Target, a CMP/dCMP-type deaminase domain-containing protein: MDSPESQDHKTSMQHALELAKKSPPKPTNFRVGAILVRLEDGHISAEGYTLELPGNTHAEECCLLKLAEEHSTTEEGLEAVMKSPHALYTTVEPCFKRLSGKLPCVERVLRQRSWIKKVYVGVLEPETFVGKNPGRQLLEEGGVEVHYVPGFEEEILAVAAAGHTS

Starting design, a 90-residue minibinder: NPRNDLLILRKKIMDILQDVFPEEILEEFAEMMREILRLFEEGRLDEAEEAFKRLKEEVVKRSGELKDFMEEQLKDFKIIVEAERRRRNQ

Backbone model:
């Protein structure tokens, strides 16, 4: 039987998955959804999905940018106003590398580690991949816990890849 | 699940390619990846591997700095193909 905390994580991941469904299905993009949840009371402080904002935006990026706008500050300024610990739920792991010099979402989350304490993901990179994703290790070394929420992989991937087939 | 692994590999590739190429070129690569997936789903695994090698060649031709990255993804694709070959022999 799932614990009450485990059931809360599944509810939050389902919410992120519903947001992913709002992302336009394109052959060039993966549909991802994300939410920021305040740990003390479960309040959803931000919601985001791939391409929600202009500029080829990722779900986590949209969460942070919208939250910053709501607080009349920059993304860099969020640390000064966000005083209560939060968890990030994202359907797929945050990106760890950007070739254009853009800040990857792993680094954007790390810059918010004073208040983003946990990341919950619905799809993990396969253990068999030679090219390991260092993002989990980087987050944990920075004091941000990374957790897997089981039970969603098939549906998350079906939603995410909807624009890749037909 | 090899099919899910292929979708995850595709995301990994496209996340990187989006940083380098304009949308028109990305659409060409996305079409090549759709063909790879189709061949993979039809069980035409040797053809899927050859199509992936062509994708690698086309990406590297346009940006040589992606050679090592694409070679790494080809290794993972071969692992996925081998897993699918075993699954189909059950």
């Amino acid at each position: 039987m799932d614990s009450p905390e485990s059931q809360d994580h599944k509810t939050s991941m389902q919410h992120a998955l519903e947001l992913a469904k709002k992302s336009p299905p394109k052959p060039t993009n993966f549909r991802v959804g994300a939410i920021l949840v305040r740990l003390e009371d479960g309040h959803i402080s931000a919601e985001g999905y791939t391409l929600e904002l202009p500029g080829n935006t990722h779900a986590e990026e949209c969460c942070l940018l919208k939250l910053a706008e709501e607080h009349s500050t920059t993304e860099e300024g969020l640390e000064a106003v966000m005083k209560s610990p939060h968890a990030l739920y994202t359907t797929v792991e945050p990106c760890f590398k950007r070739l254009s010099g853009k800040l990857p979402c792993v680094e954007r989350v790390l810059r918010q580690r004073s208040w983003i304490k946990k990341v919950y993901v619905g799809v993990l990179e396969p253990e068999t991949f030679v090219g390991k994703n260092p993002g989990r290790q980087l987050l944990e070394e920075g004091g941000v816990e990374v957790h897997y929420v089981p039970g969603f992989e098939e549906e998350i991937l079906a939603v995410a890849a909807a624009g890749h087939t037909s | 699940n090899p099919r899910n692994d292929l979708l995850i590999l595709r995301k990994k590739i496209m996340d990187i390619l989006q940083d380098v190429f304009p949308e028109e070129i990305l659409e060409e690569f996305a079409e090549m990846m759709r063909e790879i997936l189709r061949l993979f789903e039809e069980g035409r695994l040797d053809e899927a591997e050859e199509a992936f090698k062509r994708l690698k060649e086309e990406v590297v031709k346009r940006s040589g700095e992606l050679k090592d990255f694409m070679e790494e993804q080809l290794k993972d694709f071969k692992i996925i193909v081998e897993a699918e070959r075993r699954r189909r022999n059950q």

The site consisted mostly of target loops, notably P27–F30, K97–S100 and V123–G131, bordered by helical residues including E154, L157 and H164. The binder laid helix 1 across it, with helix 2 beside the target's P27 and T28 and helix 4 beside its F129–G131. All structures and changes in binding described here came from computation, not experiment.

## Variant 1: L37K

L37K was expected to help and became the baseline. In helix 2, L37 had only grazed target T165, and lysine made no lasting target contact. Binder M14 gained packing on target F30, while binder R10 lost a hydrogen bond to target H164. Lysine may suit a position with little to pack against, but the contacts offered no clear explanation.

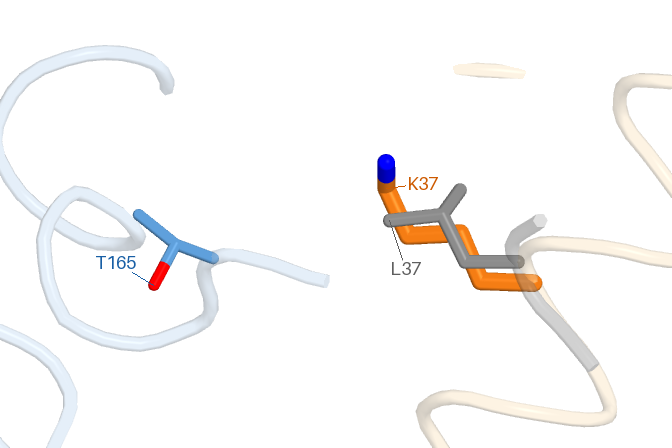
L37K beside target T165, with the old side chain gray, the new one orange and target residues blue. In every panel, a dashed line is a polar contact in that particular model; some don't hold up in repeat predictions, and the text doesn't count them.

## Variant 2: I8R/D15E/I80W

Predicted affinity decreased sharply with I8R/D15E/I80W, and the baseline stayed. I8 in helix 1 had packed on the target's nonpolar V123, P126 and L157. Arginine kept P126 but otherwise turned to E125 and the L124 backbone, and binder N1 and N4 lost their hydrogen bonds to target E154. E15 reached target H58 and W80 added target V130. Putting a charge in a hydrophobic patch was a plausible cost, though it was not tested alone.

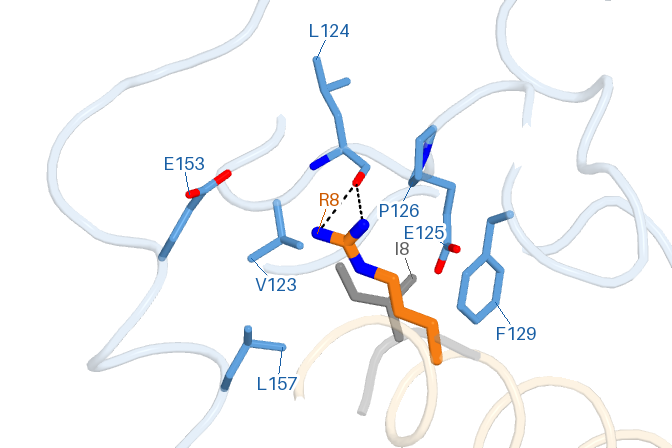
I8R among target V123, L124, E125, P126 and L157.

## Variant 3: D15Q/E27L

D15Q/E27L ranked higher and was carried forward. Both acidic residues had been at the margins of contact. Q15 in helix 1 now packed on target H58, and L27 in helix 2 covered target P27 and T28, a surface suited to a nonpolar side chain. Either could have outweighed the packing that binder L7 and I8 lost on target L157.

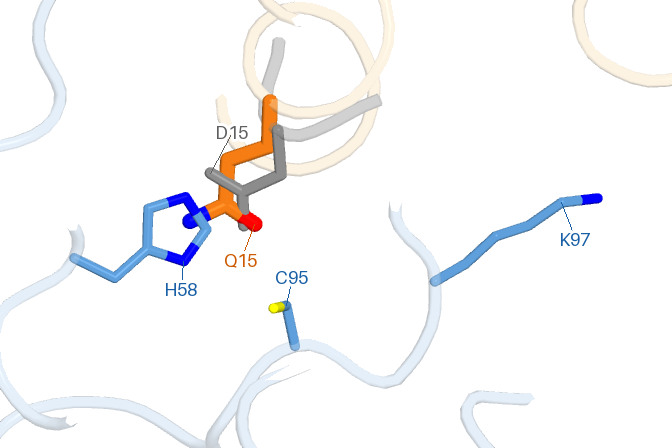
D15Q near target H58, C95 and K97.

## Variant 4: E23S

On its own, E23S was expected to hurt, and it was dropped. E23 in helix 2 had hydrogen-bonded to target T28, whereas serine, probably too short to reach, held no contact. Binder Q15 also left target H58. Renewed packing on target L157 apparently did not compensate.

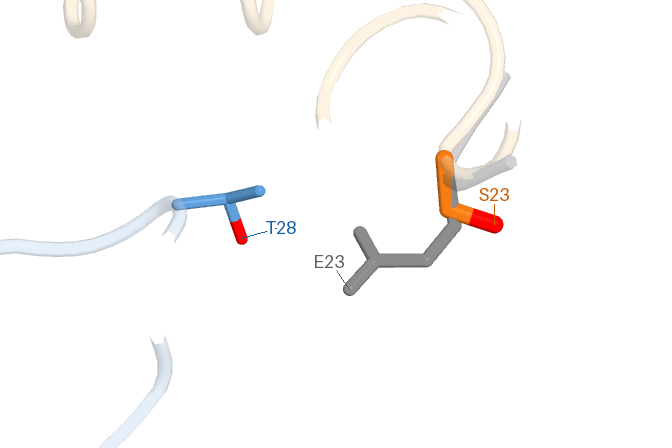
E23S beside target T28.

## Variant 5: K12R/A30I/D76E

K12R/A30I/D76E was expected to be a much weaker binder than the baseline. R12 kept the salt bridge to target E125 but lost lysine's packing and its hydrogen bond to the G131 backbone. In helix 4, E76 gave up aspartate's hydrogen bonds to the target's V130 and G131 backbone and hardly met that loop. I30 added packing on target T28. Although both charges were preserved, the loop was held less closely, which may explain the decline.

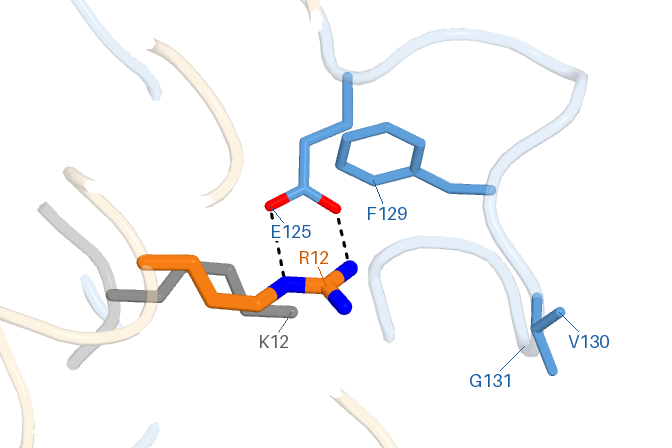
K12R near target E125, F129, V130 and G131.

## Variant 6: D5F

D5F lowered predicted affinity and was not kept. Near the start of helix 1, phenylalanine retained aspartate's packing on target P126 and added F129. However, binder L9 lost F129 and binder D76 lost its packing on target V130, suggesting that the ring displaced useful contacts.

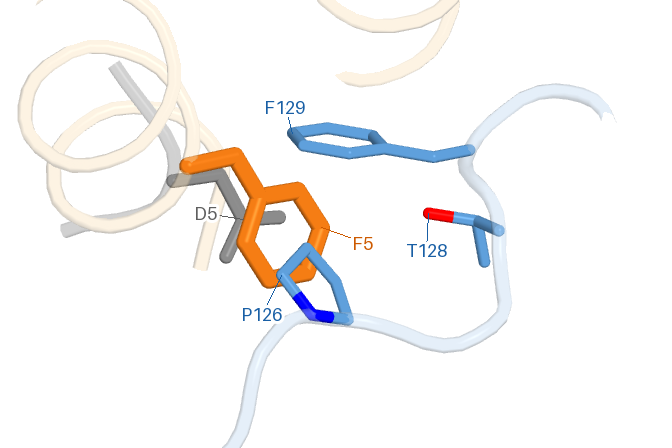
D5F beside target P126, T128 and F129.

## Variant 7: I16W/L26S

I16W/L26S ranked far below the baseline. W16 in helix 1 packed on target K97 and L99 just as isoleucine had, and position 26 remained marginal to target T28. Nearby, binder Q15, Q18 and E23 lost contacts with target H58, N56 and T28, respectively, though Q18 found N29. The bulky indole may have shifted its neighbours, or serine may have weakened helix 2.

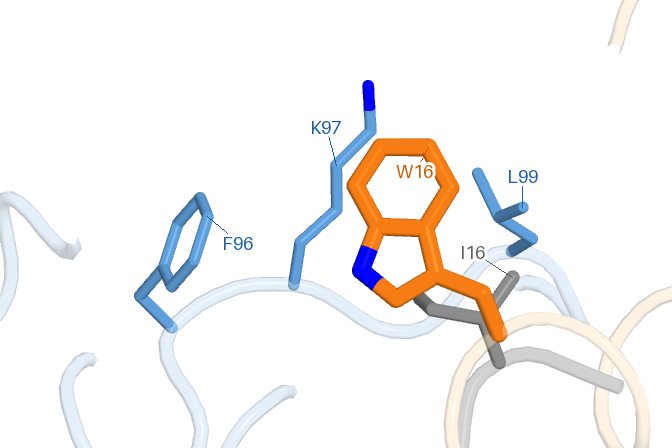
I16W near target F96, K97 and L99.

## Variant 8: L9E/D19S/D76T

A large decrease in predicted affinity followed L9E/D19S/D76T, leaving the baseline in place. D19 in helix 1 had formed a salt bridge with target R98 and a hydrogen bond to the L99 backbone. Small, neutral serine lost both and merely packed on K97 and R98. T76 kept the hydrogen bond to target V130 but not G131, and E9 set a charge against target F129. Any of these could have contributed.

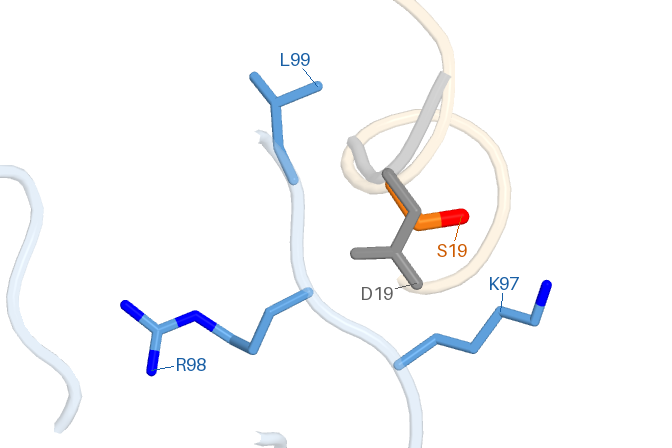
D19S near target K97, R98 and L99, with the old binder laid onto the new pose.

## Variant 9: N4L/D76E

N4L/D76E was expected to hurt considerably and was set aside. L4 still packed on target L157 but could not replace asparagine's hydrogen bond to E154. E76 lay against target F129 and V130 without aspartate's backbone hydrogen bonds, perhaps because the extra methylene misplaced the carboxylate. The salt bridge to target E125 also passed from binder K12 to K11.

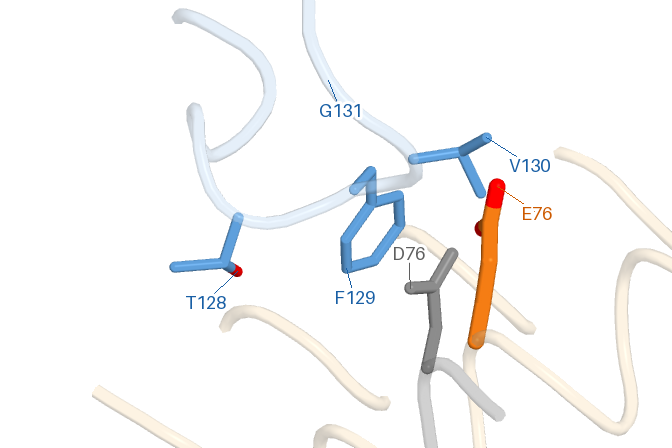
D76E beside the target loop T128–G131.

## Variant 10: R10M/K11F/M33Q

Predicted affinity increased with R10M/K11F/M33Q, which became the baseline. K11 in helix 1 had lain against target F30 and V92, and phenylalanine extended that packing to V32. M10 gave up arginine's contacts with target P27 and H164, while Q33 only brushed target F30 and H164. Binder N1 and N4 gained hydrogen bonds to target E154 and E153, respectively. Matching an aromatic ring to a hydrophobic patch was the likeliest benefit, although no variant isolated it.

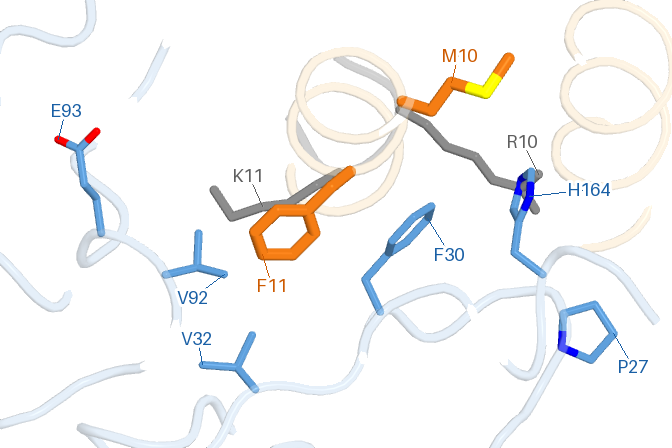
K11F and R10M near target P27, F30, V32, V92 and H164.

## Variant 11: F11W/I79F

F11W/I79F ranked lower, so the baseline was retained. Tryptophan packed on target F30 and V92 but lost V32, hinting that the larger ring fitted less well. In helix 4, F79 turned a glancing contact with target T128 into packing. Meanwhile, binder E23 and R34 stopped packing on target T28 and T165.

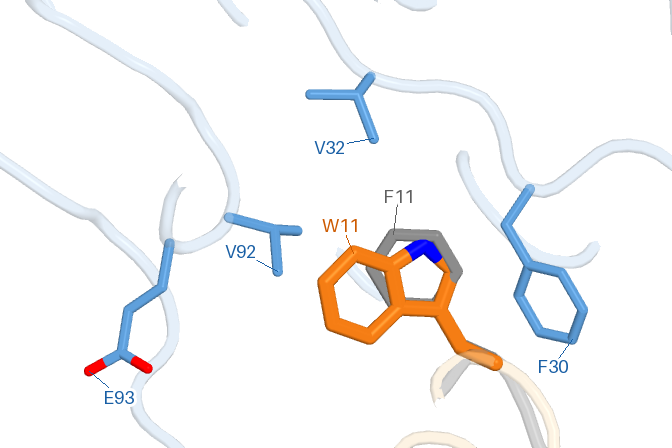
F11W among target F30, V32, V92 and E93.

## Variant 12: L9Y/Q15H

L9Y/Q15H was expected to bind far more weakly and was discarded. Y9 packed on target F129 as leucine had. H15 exchanged glutamine's packing on target H58 for hydrogen bonds to F30 and N56. Binder N1, N4 and L7 lost contacts with target E154, E153 and L157, so the start of helix 1 may have shifted.

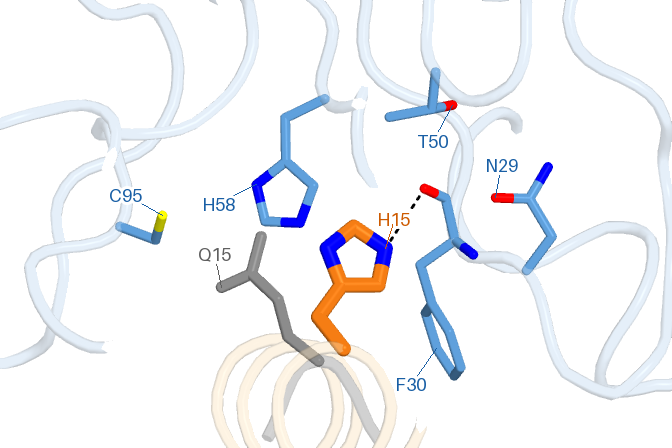
Q15H near target N29, F30, H58 and C95.

## Variant 13: I8V/Q15L/Q33R

With I8V/Q15L/Q33R, predicted affinity fell below the baseline. Valine, one carbon smaller than isoleucine, kept target P126 and L157 but no longer reached V123. L15 scarcely met target H58, and binder Q18 and D19 lost hydrogen bonds to target T28 and N56. New hydrogen bonds from R33 to the target's P27 backbone and from Q18 to H58 seemed insufficient to offset the thinner packing.

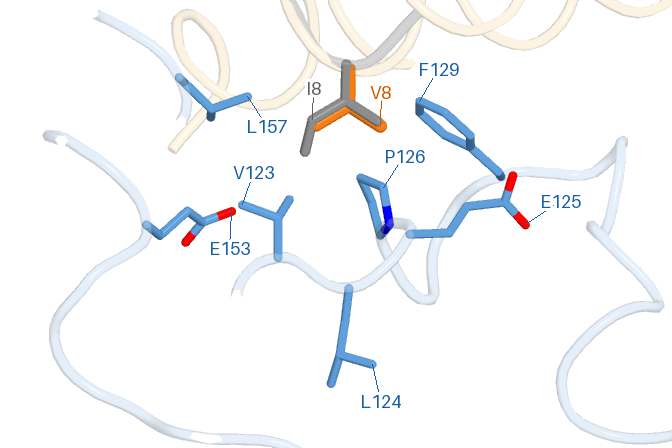
I8V among target V123, P126, F129 and L157.

## Variant 14: Q15H/D76N

Q15H/D76N ranked about level with the baseline and did not replace it. H15 hydrogen-bonded to target H58 and the K97 backbone and packed on C95. N76, similar in size to aspartate, kept target F129 and the V130 hydrogen bond but lost the bond to G131. Gains and losses may have cancelled. Histidine's tolerance here cast suspicion on L9Y in variant 12, although H15 sat differently there.

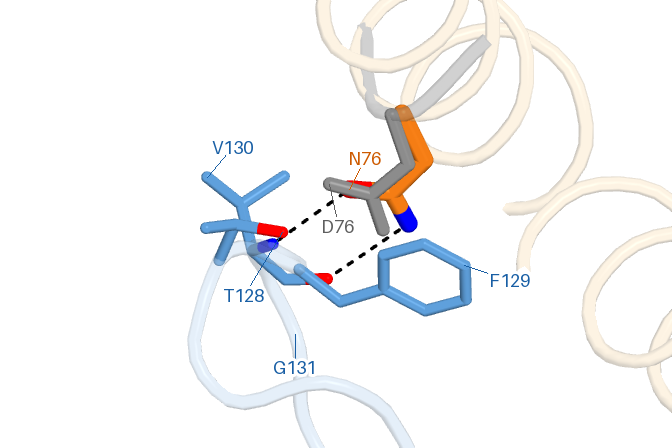
D76N beside target T128, F129, V130 and G131.

## Variant 15: N1Y/D19Y/L27S

N1Y/D19Y/L27S was expected to hurt badly and was dropped. Y19 turned toward target H58 and K102, abandoning aspartate's interactions with N56 and R98–S100, including the salt bridge. Y1 lost the hydrogen bond to target E154, and S27 lacked leucine's packing on target P27 and T28. Separate regions loosened together, so the cost could not be assigned to one substitution.

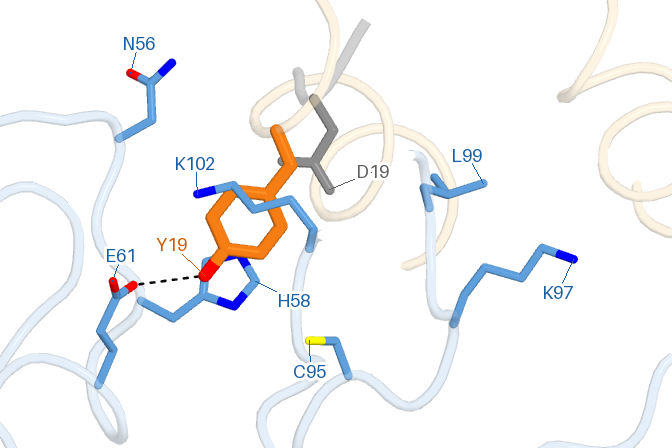
D19Y near target N56, H58, K97, L99 and K102.

## Variant 16: L9R

L9R alone was expected to give a weaker binder and was not adopted. Arginine still packed on target F129 and added a salt bridge to E125, but binder I8 lost target P126 and binder N4 lost its hydrogen bond to target E153. With binder K12 already pairing with E125, the extra charge may have offered less than leucine's compact nonpolar fit.

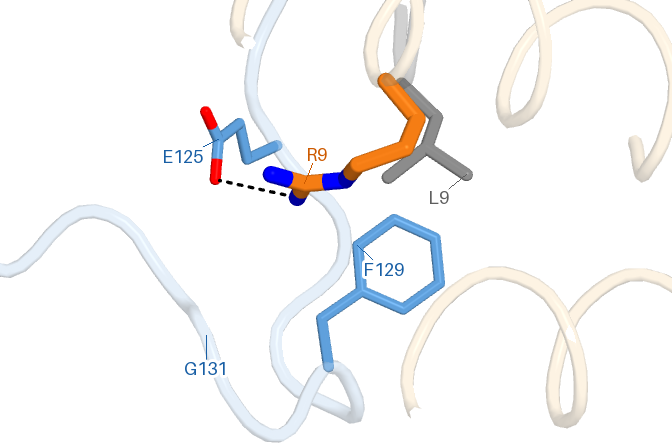
L9R beside target E125, F129 and G131.

## Variant 17: D5R/D76E/V81A

D5R/D76E/V81A ranked much lower, and the baseline stood. R5 packed on target P126 as aspartate had, and position 81 made no stable target contact before or after. E76 packed on target T128 and F129, again without the backbone hydrogen bonds. Every D76E variant shared that loss and a steep predicted decline, though each carried other substitutions.

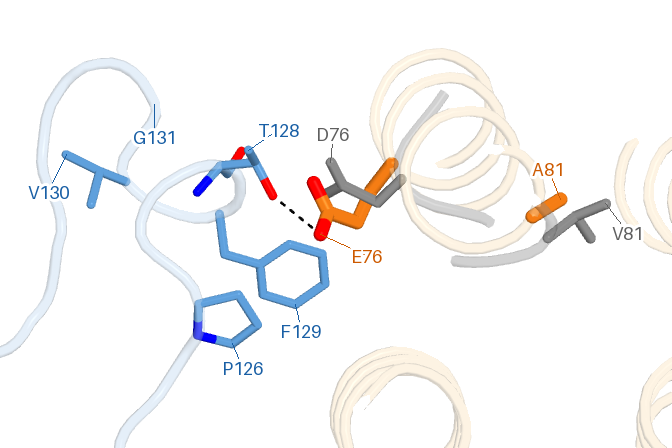
D76E and V81A with target P126 and T128–G131.

## Final design

The best design was variant 10, which had accumulated R10M/K11F/D15Q/E27L/M33Q/L37K. It ranked far above the start, and its interface was predicted with confidence.

Final sequence: NPRNDLLILMFKIMQILQDVFPEEILLEFAEMQREIKRLFEEGRLDEAEEAFKRLKEEVVKRSGELKDFMEEQLKDFKIIVEAERRRRNQ

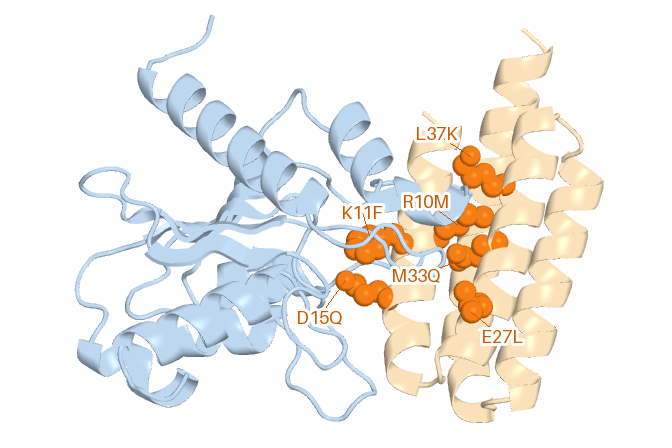
The final complex, with the target pale blue, the binder pale orange and side chains that differ from the start as orange spheres.

## What the target wants

The predictions favored a binder whose helix 1 carried well-fitted hydrophobic residues: I8 against target V123, P126 and L157, L9 against F129, F11 against F30, V32 and V92, and I16 against K97 and L99. In helix 2, they favored L27 over target P27 and T28.

Around that packing, they favored polar side chains with the right reach: N4 for target E153 and E154, K12 for E125, D19 for R98 and the L99 backbone, and E23 for T28. Position 76 appeared to need a short hydrogen-bonding residue for the target's V130–G131 backbone, with aspartate retained and asparagine tolerated alongside Q15H. Position 15 accommodated glutamine or histidine near target H58.

The clearest changes to avoid, each tested alone, were D5F, L9R and E23S. Combined variants also argued against glutamate at 76, charge at 8, larger rings at 9, 11 or 16, and replacing D19. An added contact often brought no predicted benefit when neighbouring ones were lost.